The target is the MalT-like TPR region domain-containing protein from Thermogemmatispora, possibly a single domain of it.

Target sequence: MKLNRAAVHHEGAKLLLTQAQRQGERKRLSEAYRELLQARSALGSDVGLWQMYLDVTEAKLFLAQGDVEQSAWLGVKAWGAAQEMGSVKVEPELRALYASLSRKAVTNASVQRLGLELGIC

Starting nanobody binder, numbered sequentially along the chain: QVQLVESGGGLVQAGGSLRLSCAASGRNSSAFIVGWFRQAPGKEREIVGAINLFDGSTYYADSVRGRVTISRDYAQNTVYLQMNSLKPEDTAVYYCAAVNDDPEDGELPPSFFDYWGQGTQVTVSS

A model of the two together, with the target as the first chain:
């Protein structure tokens, strides 16, 4: 029952990320990343929809860590997957991600690519 | 689930430089830590250095400190080991290794790593 275990770890990662953002505790970011990697491991050779959601959460984690390049790259990856599946479910989160990334580093090539892919610039 | 492939090894003169690559293949090959190890003939495998892929921090063994740099390329899913001022005692098979956890005590023994490449030979001639 791989999806149940993956969902538990993914929700754990999201909770820890929220705690880190509110409290500024960077130890929580590393714990969130560990939980995210556990979610990926539990999925195995898996479902593209869940991979897309994990990529969005990972992008948010790298943004919170201050890694603009990795965050933007994951955003592009997640949006590409969404378009291939014909899904718009992650578009609001990716637009919010882009807004945060562009405030930090609008000239970064990966940030600009994310904006272009989303139809913003 | 992840395969690691080292490249960039070869023969180089003492004082020279060499860049090794560790490419991760397979789907969703995210990792927490990537380490570089080496093993000279008749010796135990020893750490050269490591990078935490989440926070970017690096570690270098004392024997190579100041002469090596570990970096990464997110788009190519590749970690590099740049080695400068090479000495004959740097001759070894170099391995990359990966793990999906970070150590609580900061120690990075070979047993901590779950995934290993096949190795690439570096030979430094005098």
């Amino acid at each position: 029952m791989k999806l149940n275990r993956a969902a538990v770890h993914h929700e754990g990662a999201k909770l820890l990320l929220t705690q880190a953002q509110r409290q500024g505790e960077r130890k929580r970011l590393s714990e969130a990343y560990r939980e995210l990697l556990q979610a990926r491991s539990a999925l195995g050779s898996d479902v593209g929809l869940w991979q897309m959601y994990l990529d969005v959460t990972e992008a948010k984690l790298f943004l919170a860590q201050g890694d603009v390049e990795q965050s933007a790259w994951l955003g592009v990856k997640a949006w590409g997957a969404a378009q291939e599946m014909g899904s718009v479910k992650v578009e609001p989160e990716l637009r919010a991600l882009y807004a945060s990334l562009s405030r930090k580093a609008v000239t970064n090539a990966s940030v600009q690519r994310l904006g272009l892919e989303l139809g913003i610039c | 689930q992840v395969q690691l492939v080292e490249s960039g090894g070869g023969l180089v003169q003492a004082g020279g430089s060499l860049r090794l690559s560790c490419a991760a293949s397979g789907r969703n090959s995210s990792a927490f830590i990537v380490g570089w190890f080496r093993q000279a003939p008749g010796k135990e495998r020893e750490i050269v250095g490591a990078i935490n892929l989440f926070d970017g921090s690096t570690y270098y063994a004392d024997s190579v400190r100041g002469r090596v740099t570990i970096s990464r390329d997110y788009a190519q899913n590749t970690v590099y080991l740049q080695m400068n001022s090479l000495k004959p005692e740097d001759t070894a098979v170099y391995y990359c290794a990966a793990v999906n956890d970070d150590p609580e005590d900061g120690e990075l023994p070979p047993s901590f790593f779950d995934y290993w490449g096949q190795g690439t030979q570096v030979t430094v001639s005098s």

All structures and binding effects described here are inferred by computation, and none has been observed experimentally.

What does D102Y do in the binder's CDR3? The modelled interaction stays about as strong as in the starting design, which serves as the baseline. D102 forms a salt bridge with target R34. Tyrosine gives up the charge, but hydrogen bonds to the same arginine and lies against target S30 and R34. The new contacts seem roughly to repay the lost ion pair, and the edit is not kept.

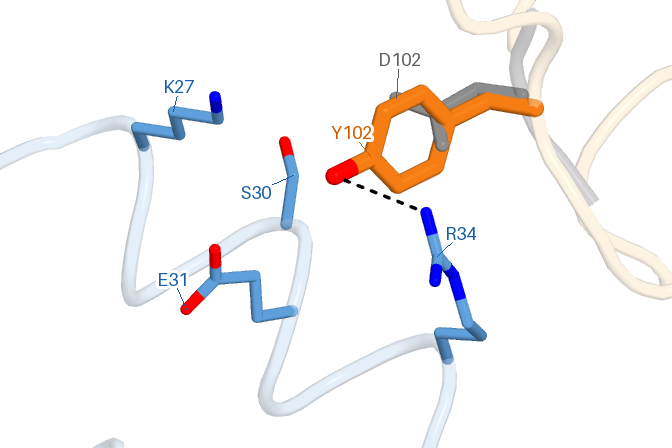
D102Y beside target K27, S30, E31 and R34, with the old side chain in gray, the new one in orange and the target's residues in blue. In every panel, a dashed line is a polar contact in that particular model; the text goes by what most predictions agree on, which may be fewer bonds.

How does the binder respond to F54H in CDR2? This variant is expected to be a much weaker binder, so the baseline stands. F54 nestles among target L29, S30, Y33, L61, F62 and Q65, a largely hydrophobic patch on the helices. With histidine, the binder has no reliably predicted placement. Histidine keeps a ring, but a smaller and more polar one, which probably suits these nonpolar neighbours poorly.

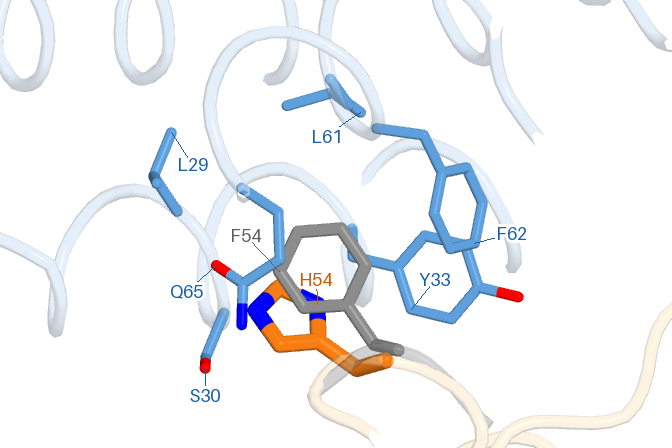
F54H with target L29, S30, Y33, L61, F62 and Q65, the variant superimposed on the baseline's pose.

What happens when N28T and F32R enter CDR1 together? The modelled interaction gets far weaker, and both edits are dropped. In the baseline, N28 hydrogen bonds to target Q51, while F32 rests against target S30, Y33, R34 and L37. The variant's position on the target is uncertain, so its contacts cannot be read. Swapping an aromatic ring for a positive charge beside target R34 is a plausible cause, but this pair cannot separate the two edits.

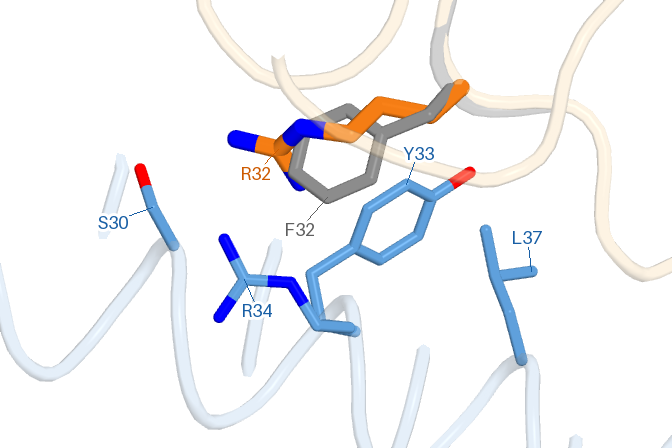
F32R among target S30, Y33, R34 and L37, with the variant overlaid on the baseline's pose.

What about N28G alone in CDR1? Predicted binding is essentially unchanged, and the baseline keeps N28. Glycine loses the hydrogen bond to target Q51 and only grazes target R40. Elsewhere, the binder's framework residue Y74 stops leaning on target D67. The bond to Q51 appears dispensable, which points suspicion toward F32R in the previous variant, although threonine and glycine need not behave alike.

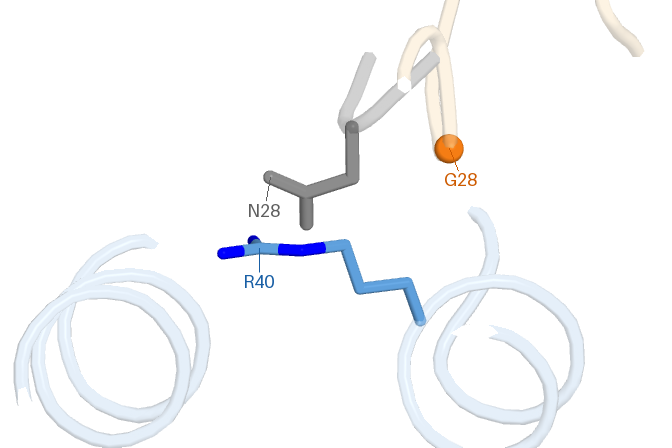
N28G near target R40, with the baseline binder superimposed on the variant's pose.

How does F54N in CDR2 fare alongside E104Y in CDR3? The pair is expected to make a far weaker binder and is discarded. Asparagine puts a small polar amide where F54 covered the hydrophobic patch, whereas E104 had no consistent target contact to lose. No dependable bound arrangement emerges. Losing the phenyl ring would fit the histidine result, though a contribution from E104Y cannot be excluded.

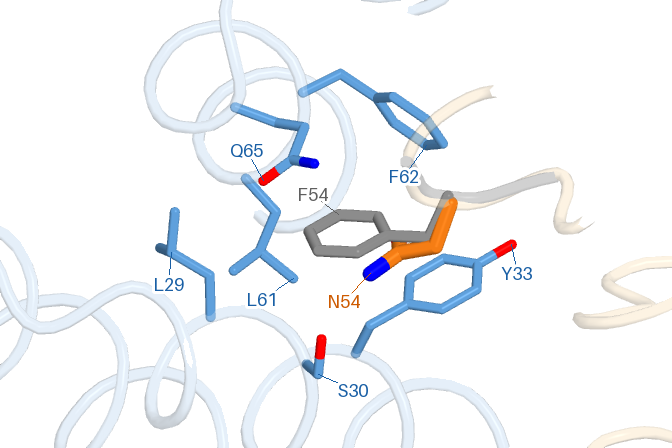
F54N with target L29, S30, Y33, L61, F62 and Q65, the variant placed in the baseline's pose.

What is the effect of A31S in CDR1? The modelled interaction holds about level, and the edit is left behind. Alanine and serine both hydrogen bond to target Y33 through their backbone, so the added hydroxyl is not needed for that link. Binder N28 gains packing against target R40 and a hydrogen bond to its backbone, while binder Y74 loses its packing on target D67. These shifts bring no clear net benefit.

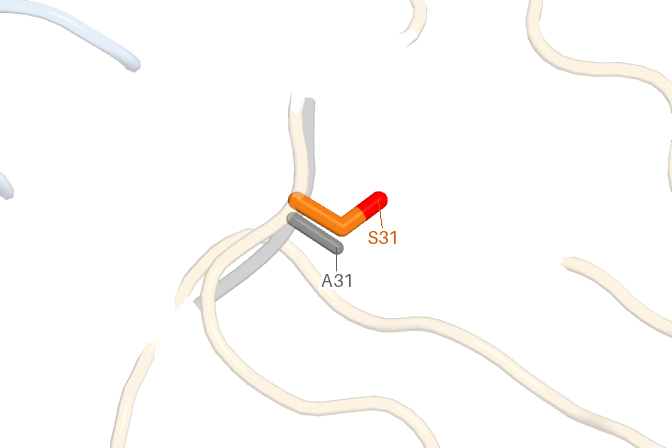
A31S, with no target residue near enough to be drawn.

What comes of combining A31G in CDR1 with D55F in CDR2? This variant is expected to bind about as well as the baseline, which stays in place. Glycine preserves the backbone hydrogen bond to target Y33. Where D55 merely brushed target Q65, phenylalanine lies against both Q65 and target S30. Its neighbour, binder F54, gains a backbone hydrogen bond to Q65 but loses contact with S30, and binder Y74 no longer packs against target D67. The new ring may mostly redistribute contact around the patch.

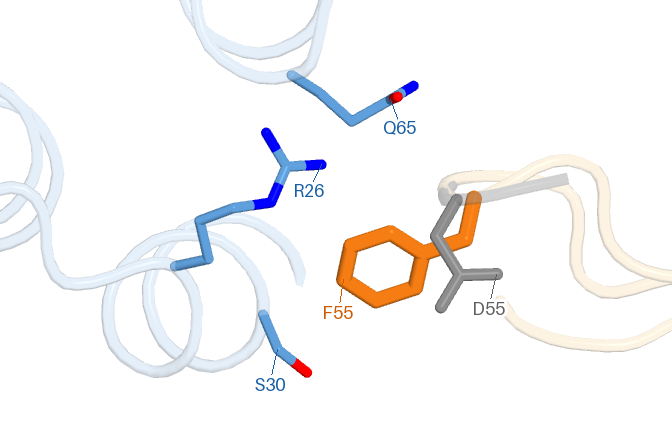
D55F beside target R26, S30 and Q65.

Where does S30N in the binder's CDR1 lead? There is no appreciable change in the modelled interaction, and serine stays. The binder's S30 makes only glancing contact with target Y33, L37, R40 and E58. The longer asparagine forms a hydrogen bond to E58. Such a bond may earn little, because both polar groups must give up bonds to water to make it.

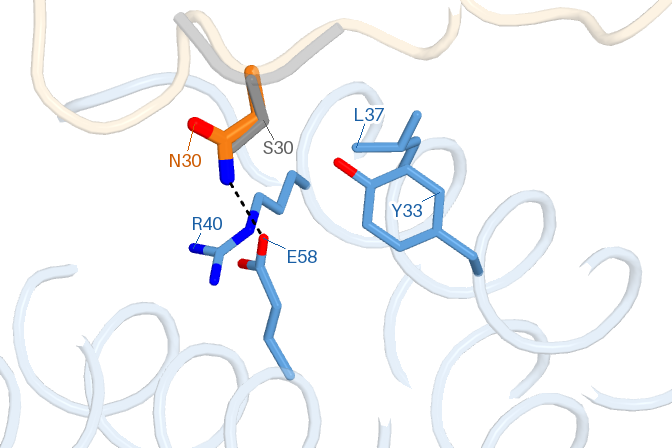
Binder edit S30N with target Y33, L37, R40 and E58.

How does CDR1 take F32H? A much weaker binder is expected, and F32 is retained. Phenylalanine lies along a target helix, against S30, Y33, R34 and L37, whereas the histidine variant cannot be placed with any certainty. This single edit shows that the position is sensitive in its own right. Together with the earlier arginine variant, it suggests that this surface prefers a broad nonpolar ring to a polar or charged side chain.

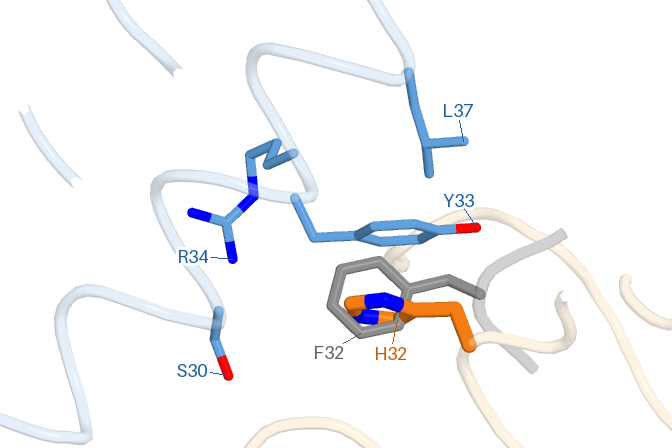
F32H among target S30, Y33, R34 and L37.

What follows from F54M in CDR2? The modelled interaction gets much weaker, so the baseline is unchanged. The close fit of F54 against target L29, Y33, L61, F62 and their neighbours gives way to an uncertain binding mode. Methionine is hydrophobic, so polarity alone cannot explain the results at this position. The patch probably needs the size, flatness and nonpolar character of phenylalanine together, a combination that histidine, asparagine and methionine all lack.

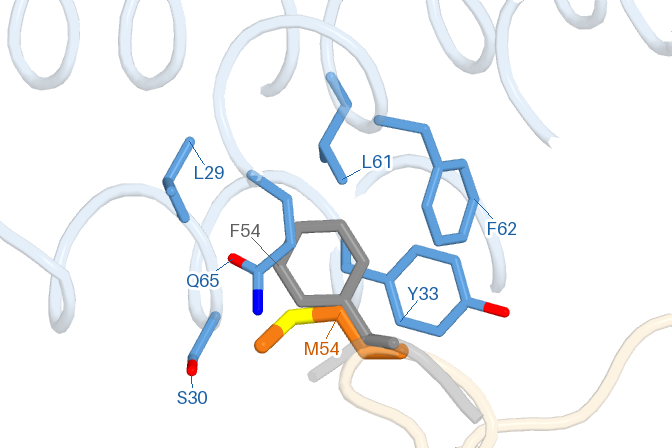
F54M with target L29, S30, Y33, L61, F62 and Q65, the variant overlaid on the baseline's pose.

What does R27L bring to CDR1? Expected binding strength is much the same, and the edit is not adopted. R27 only skims target Q51, and leucine finds no lasting partner, although binder N28 now settles against target R40. In this baseline, position 27 seems too peripheral for the exchange of a charge for a hydrophobic group to matter.

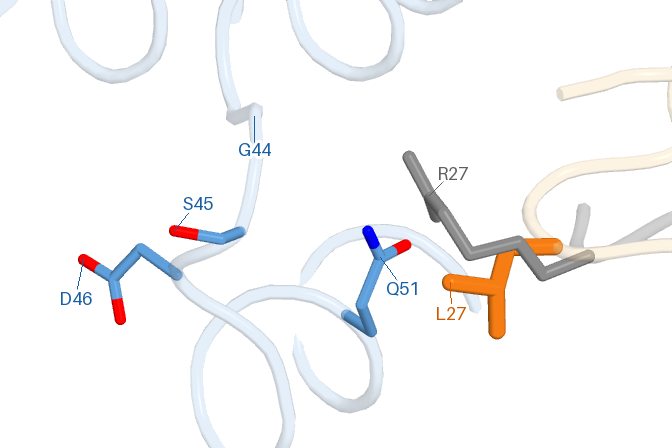
R27L near target G44, S45, D46 and Q51.

What happens with G56R in CDR2? The modelled interaction gets stronger, and this variant becomes the baseline. Glycine has no steady contact with the target, but arginine reaches D67 in a target loop and forms a salt bridge. The binder's framework contacts shift as well: R72 gives up its own salt bridge to D67, and Y74 leaves D67 to hydrogen bond with target E69 and pack against target W73. The gain may come from a better placed positive partner for D67, from the new position of Y74, or from both.

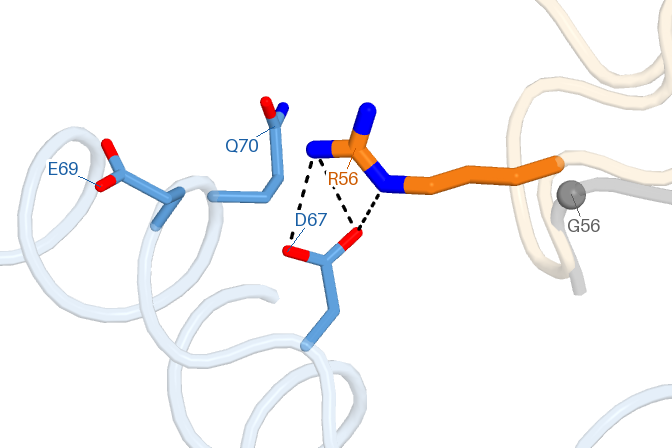
G56R with target D67, E69 and Q70.

How does D102Y in CDR3 behave with R56 present? This variant is expected to be a stronger binder and takes over as the baseline, carrying both edits. Tyrosine again trades the salt bridge with target R34 for packing against target S30 and R34. This time, binder E104 picks up a salt bridge to R34, so the arginine may enjoy both an aromatic neighbour and an acidic partner. Binder N28 also gains a hydrogen bond to the backbone of target R40, while binder Y74 loses its bond to target E69. An edit that looks neutral in one background can help in another.

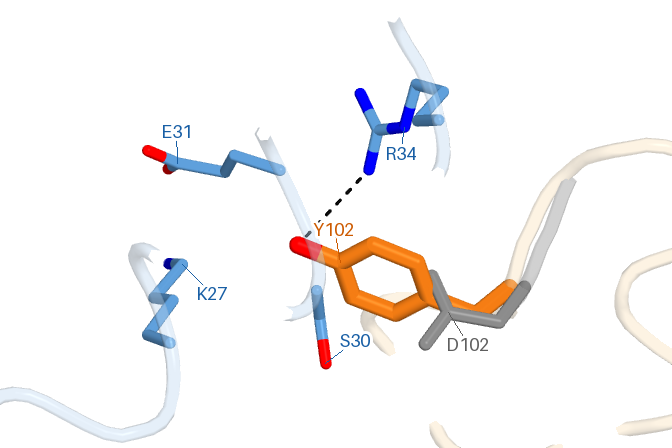
D102Y beside target K27, S30, E31 and R34.

What is the result of A31F in CDR1? The modelled interaction is about as strong as before, and alanine remains. The backbone hydrogen bond to target Y33 survives, as it did with serine and glycine, which likely explains why such different sizes are tolerated. Binder N28 shifts toward target Q51, losing its packing on target R40 and its hydrogen bonds to the backbone of target R40 and G44, with little apparent consequence.

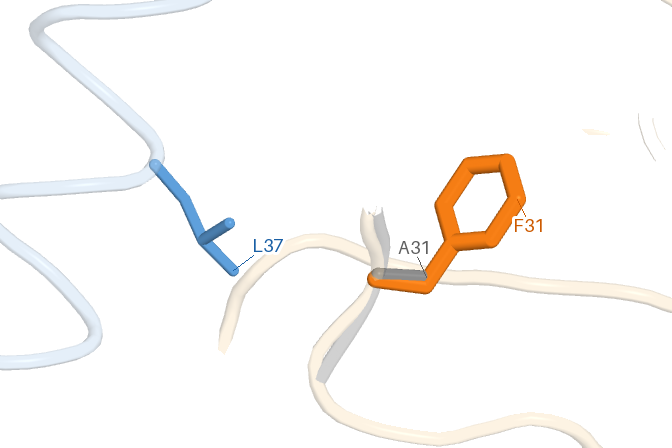
A31F next to target L37.

What do L53M in CDR2 and N100R in CDR3 do together? The modelled interaction gets stronger, and both edits pass into the baseline. Leucine and methionine at 53 each make only slight contact with target F62. N100 rests against target L37 alone, whereas arginine lies along target L37 and R40, hydrogen bonds to target S41, and bonds through its backbone to target Q38. Its long chain offers nonpolar surface as well as a polar tip.

Elsewhere, binder R27 leaves target S45 and makes a backbone hydrogen bond to target K77. Binder N28 adds a hydrogen bond to target R40 and packing on target Q51, and binder Y102 loses contact with target S30. The contacts make N100R the likelier contributor, but neither edit is tested alone.

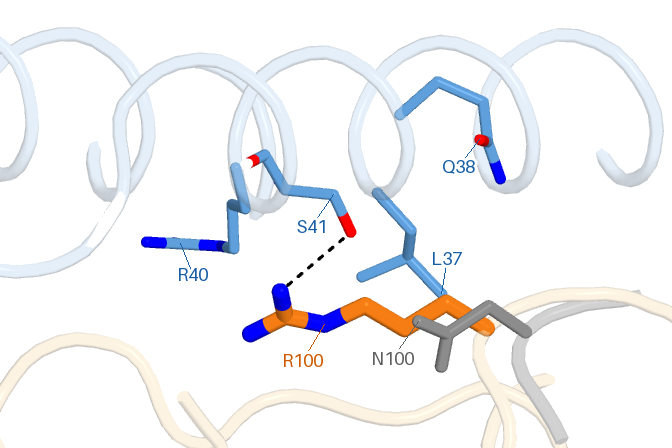
N100R with target L37, Q38, R40 and S41.

How does the baseline respond to N28A in CDR1 with F54N in CDR2? It is expected to become a far weaker binder, and neither edit is kept. N28 by now hydrogen bonds to target R40 and G44 and packs against target R40 and Q51, while F54 still covers the hydrophobic patch. With both replaced, no trustworthy placement is found. The result matches every other replacement of F54, but removing the N28 amide may add to the loss.

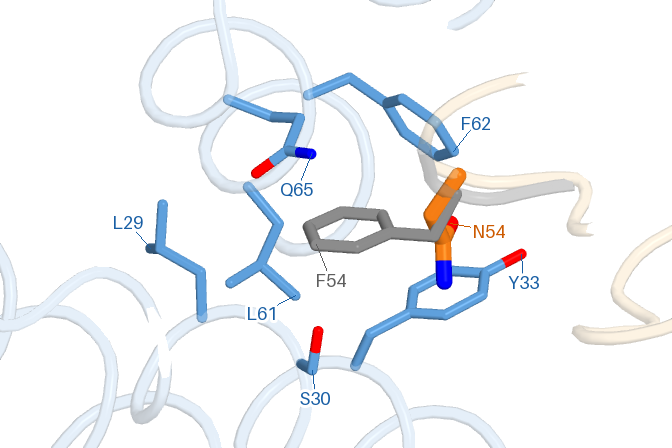
F54N with target L29, S30, Y33, L61, F62 and Q65, the variant superimposed on the baseline's pose.

What does R56K do in CDR2? The modelled interaction hardly changes, and the baseline keeps arginine. Lysine maintains the salt bridge with target D67, while binder N28 loses its packing against target Q51. A positive charge on a long side chain appears to be what counts here, and either residue supplies it.

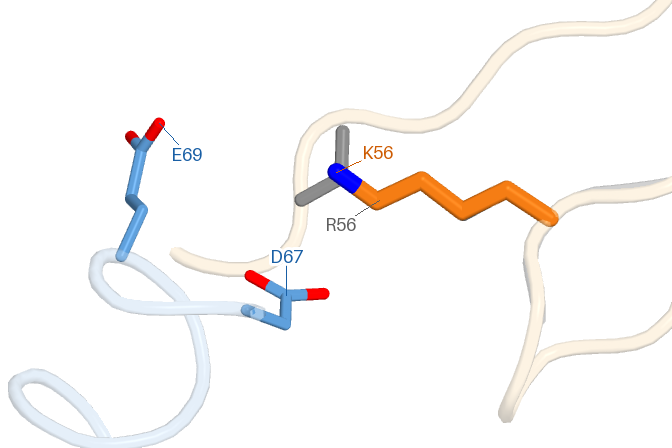
R56K beside target D67 and E69.

The best design overall carries L53M, G56R, N100R and D102Y, and is expected to be a much stronger binder than the starting nanobody, with a confidently predicted interface.

Final sequence: QVQLVESGGGLVQAGGSLRLSCAASGRNSSAFIVGWFRQAPGKEREIVGAINMFDRSTYYADSVRGRVTISRDYAQNTVYLQMNSLKPEDTAVYYCAAVRDYPEDGELPPSFFDYWGQGTQVTVSS

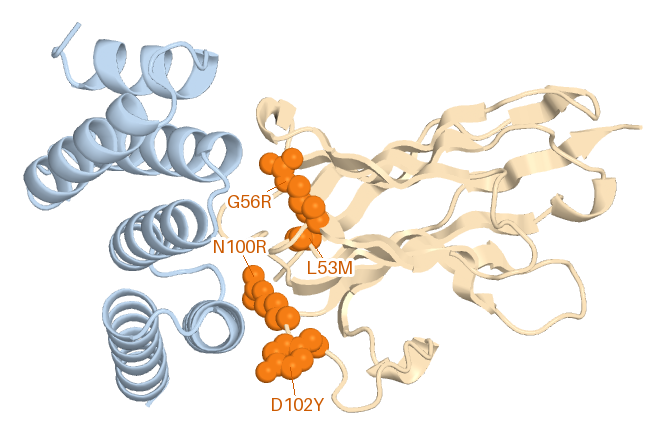
The whole final complex, with the target in pale blue, the binder in pale orange and the side chains that differ from the start as orange spheres.

For this target, the predictions favor two phenylalanine anchors on the binder: F54 on the patch around target L29, Y33, L61 and F62, and F32 against target S30, Y33, R34 and L37. Around them, they favor arginine or lysine at binder 56 to pair with target D67, and tyrosine at binder 102, once R56 is present, to pack against target R34 while binder D101 provides a salt bridge. Arginine at binder 100, reaching along target L37 to S41, also looks useful, though it is only seen together with M53.

Binder position 31 works through its backbone and accepts small or large side chains, and the edits tried at binder 27, 30 and 55, along with N28G, bring no clear predicted gain. What the predictions disfavor most is giving up either anchor: avoid polar or charged replacements at 32 and 54, and even the hydrophobic but flexible methionine at 54.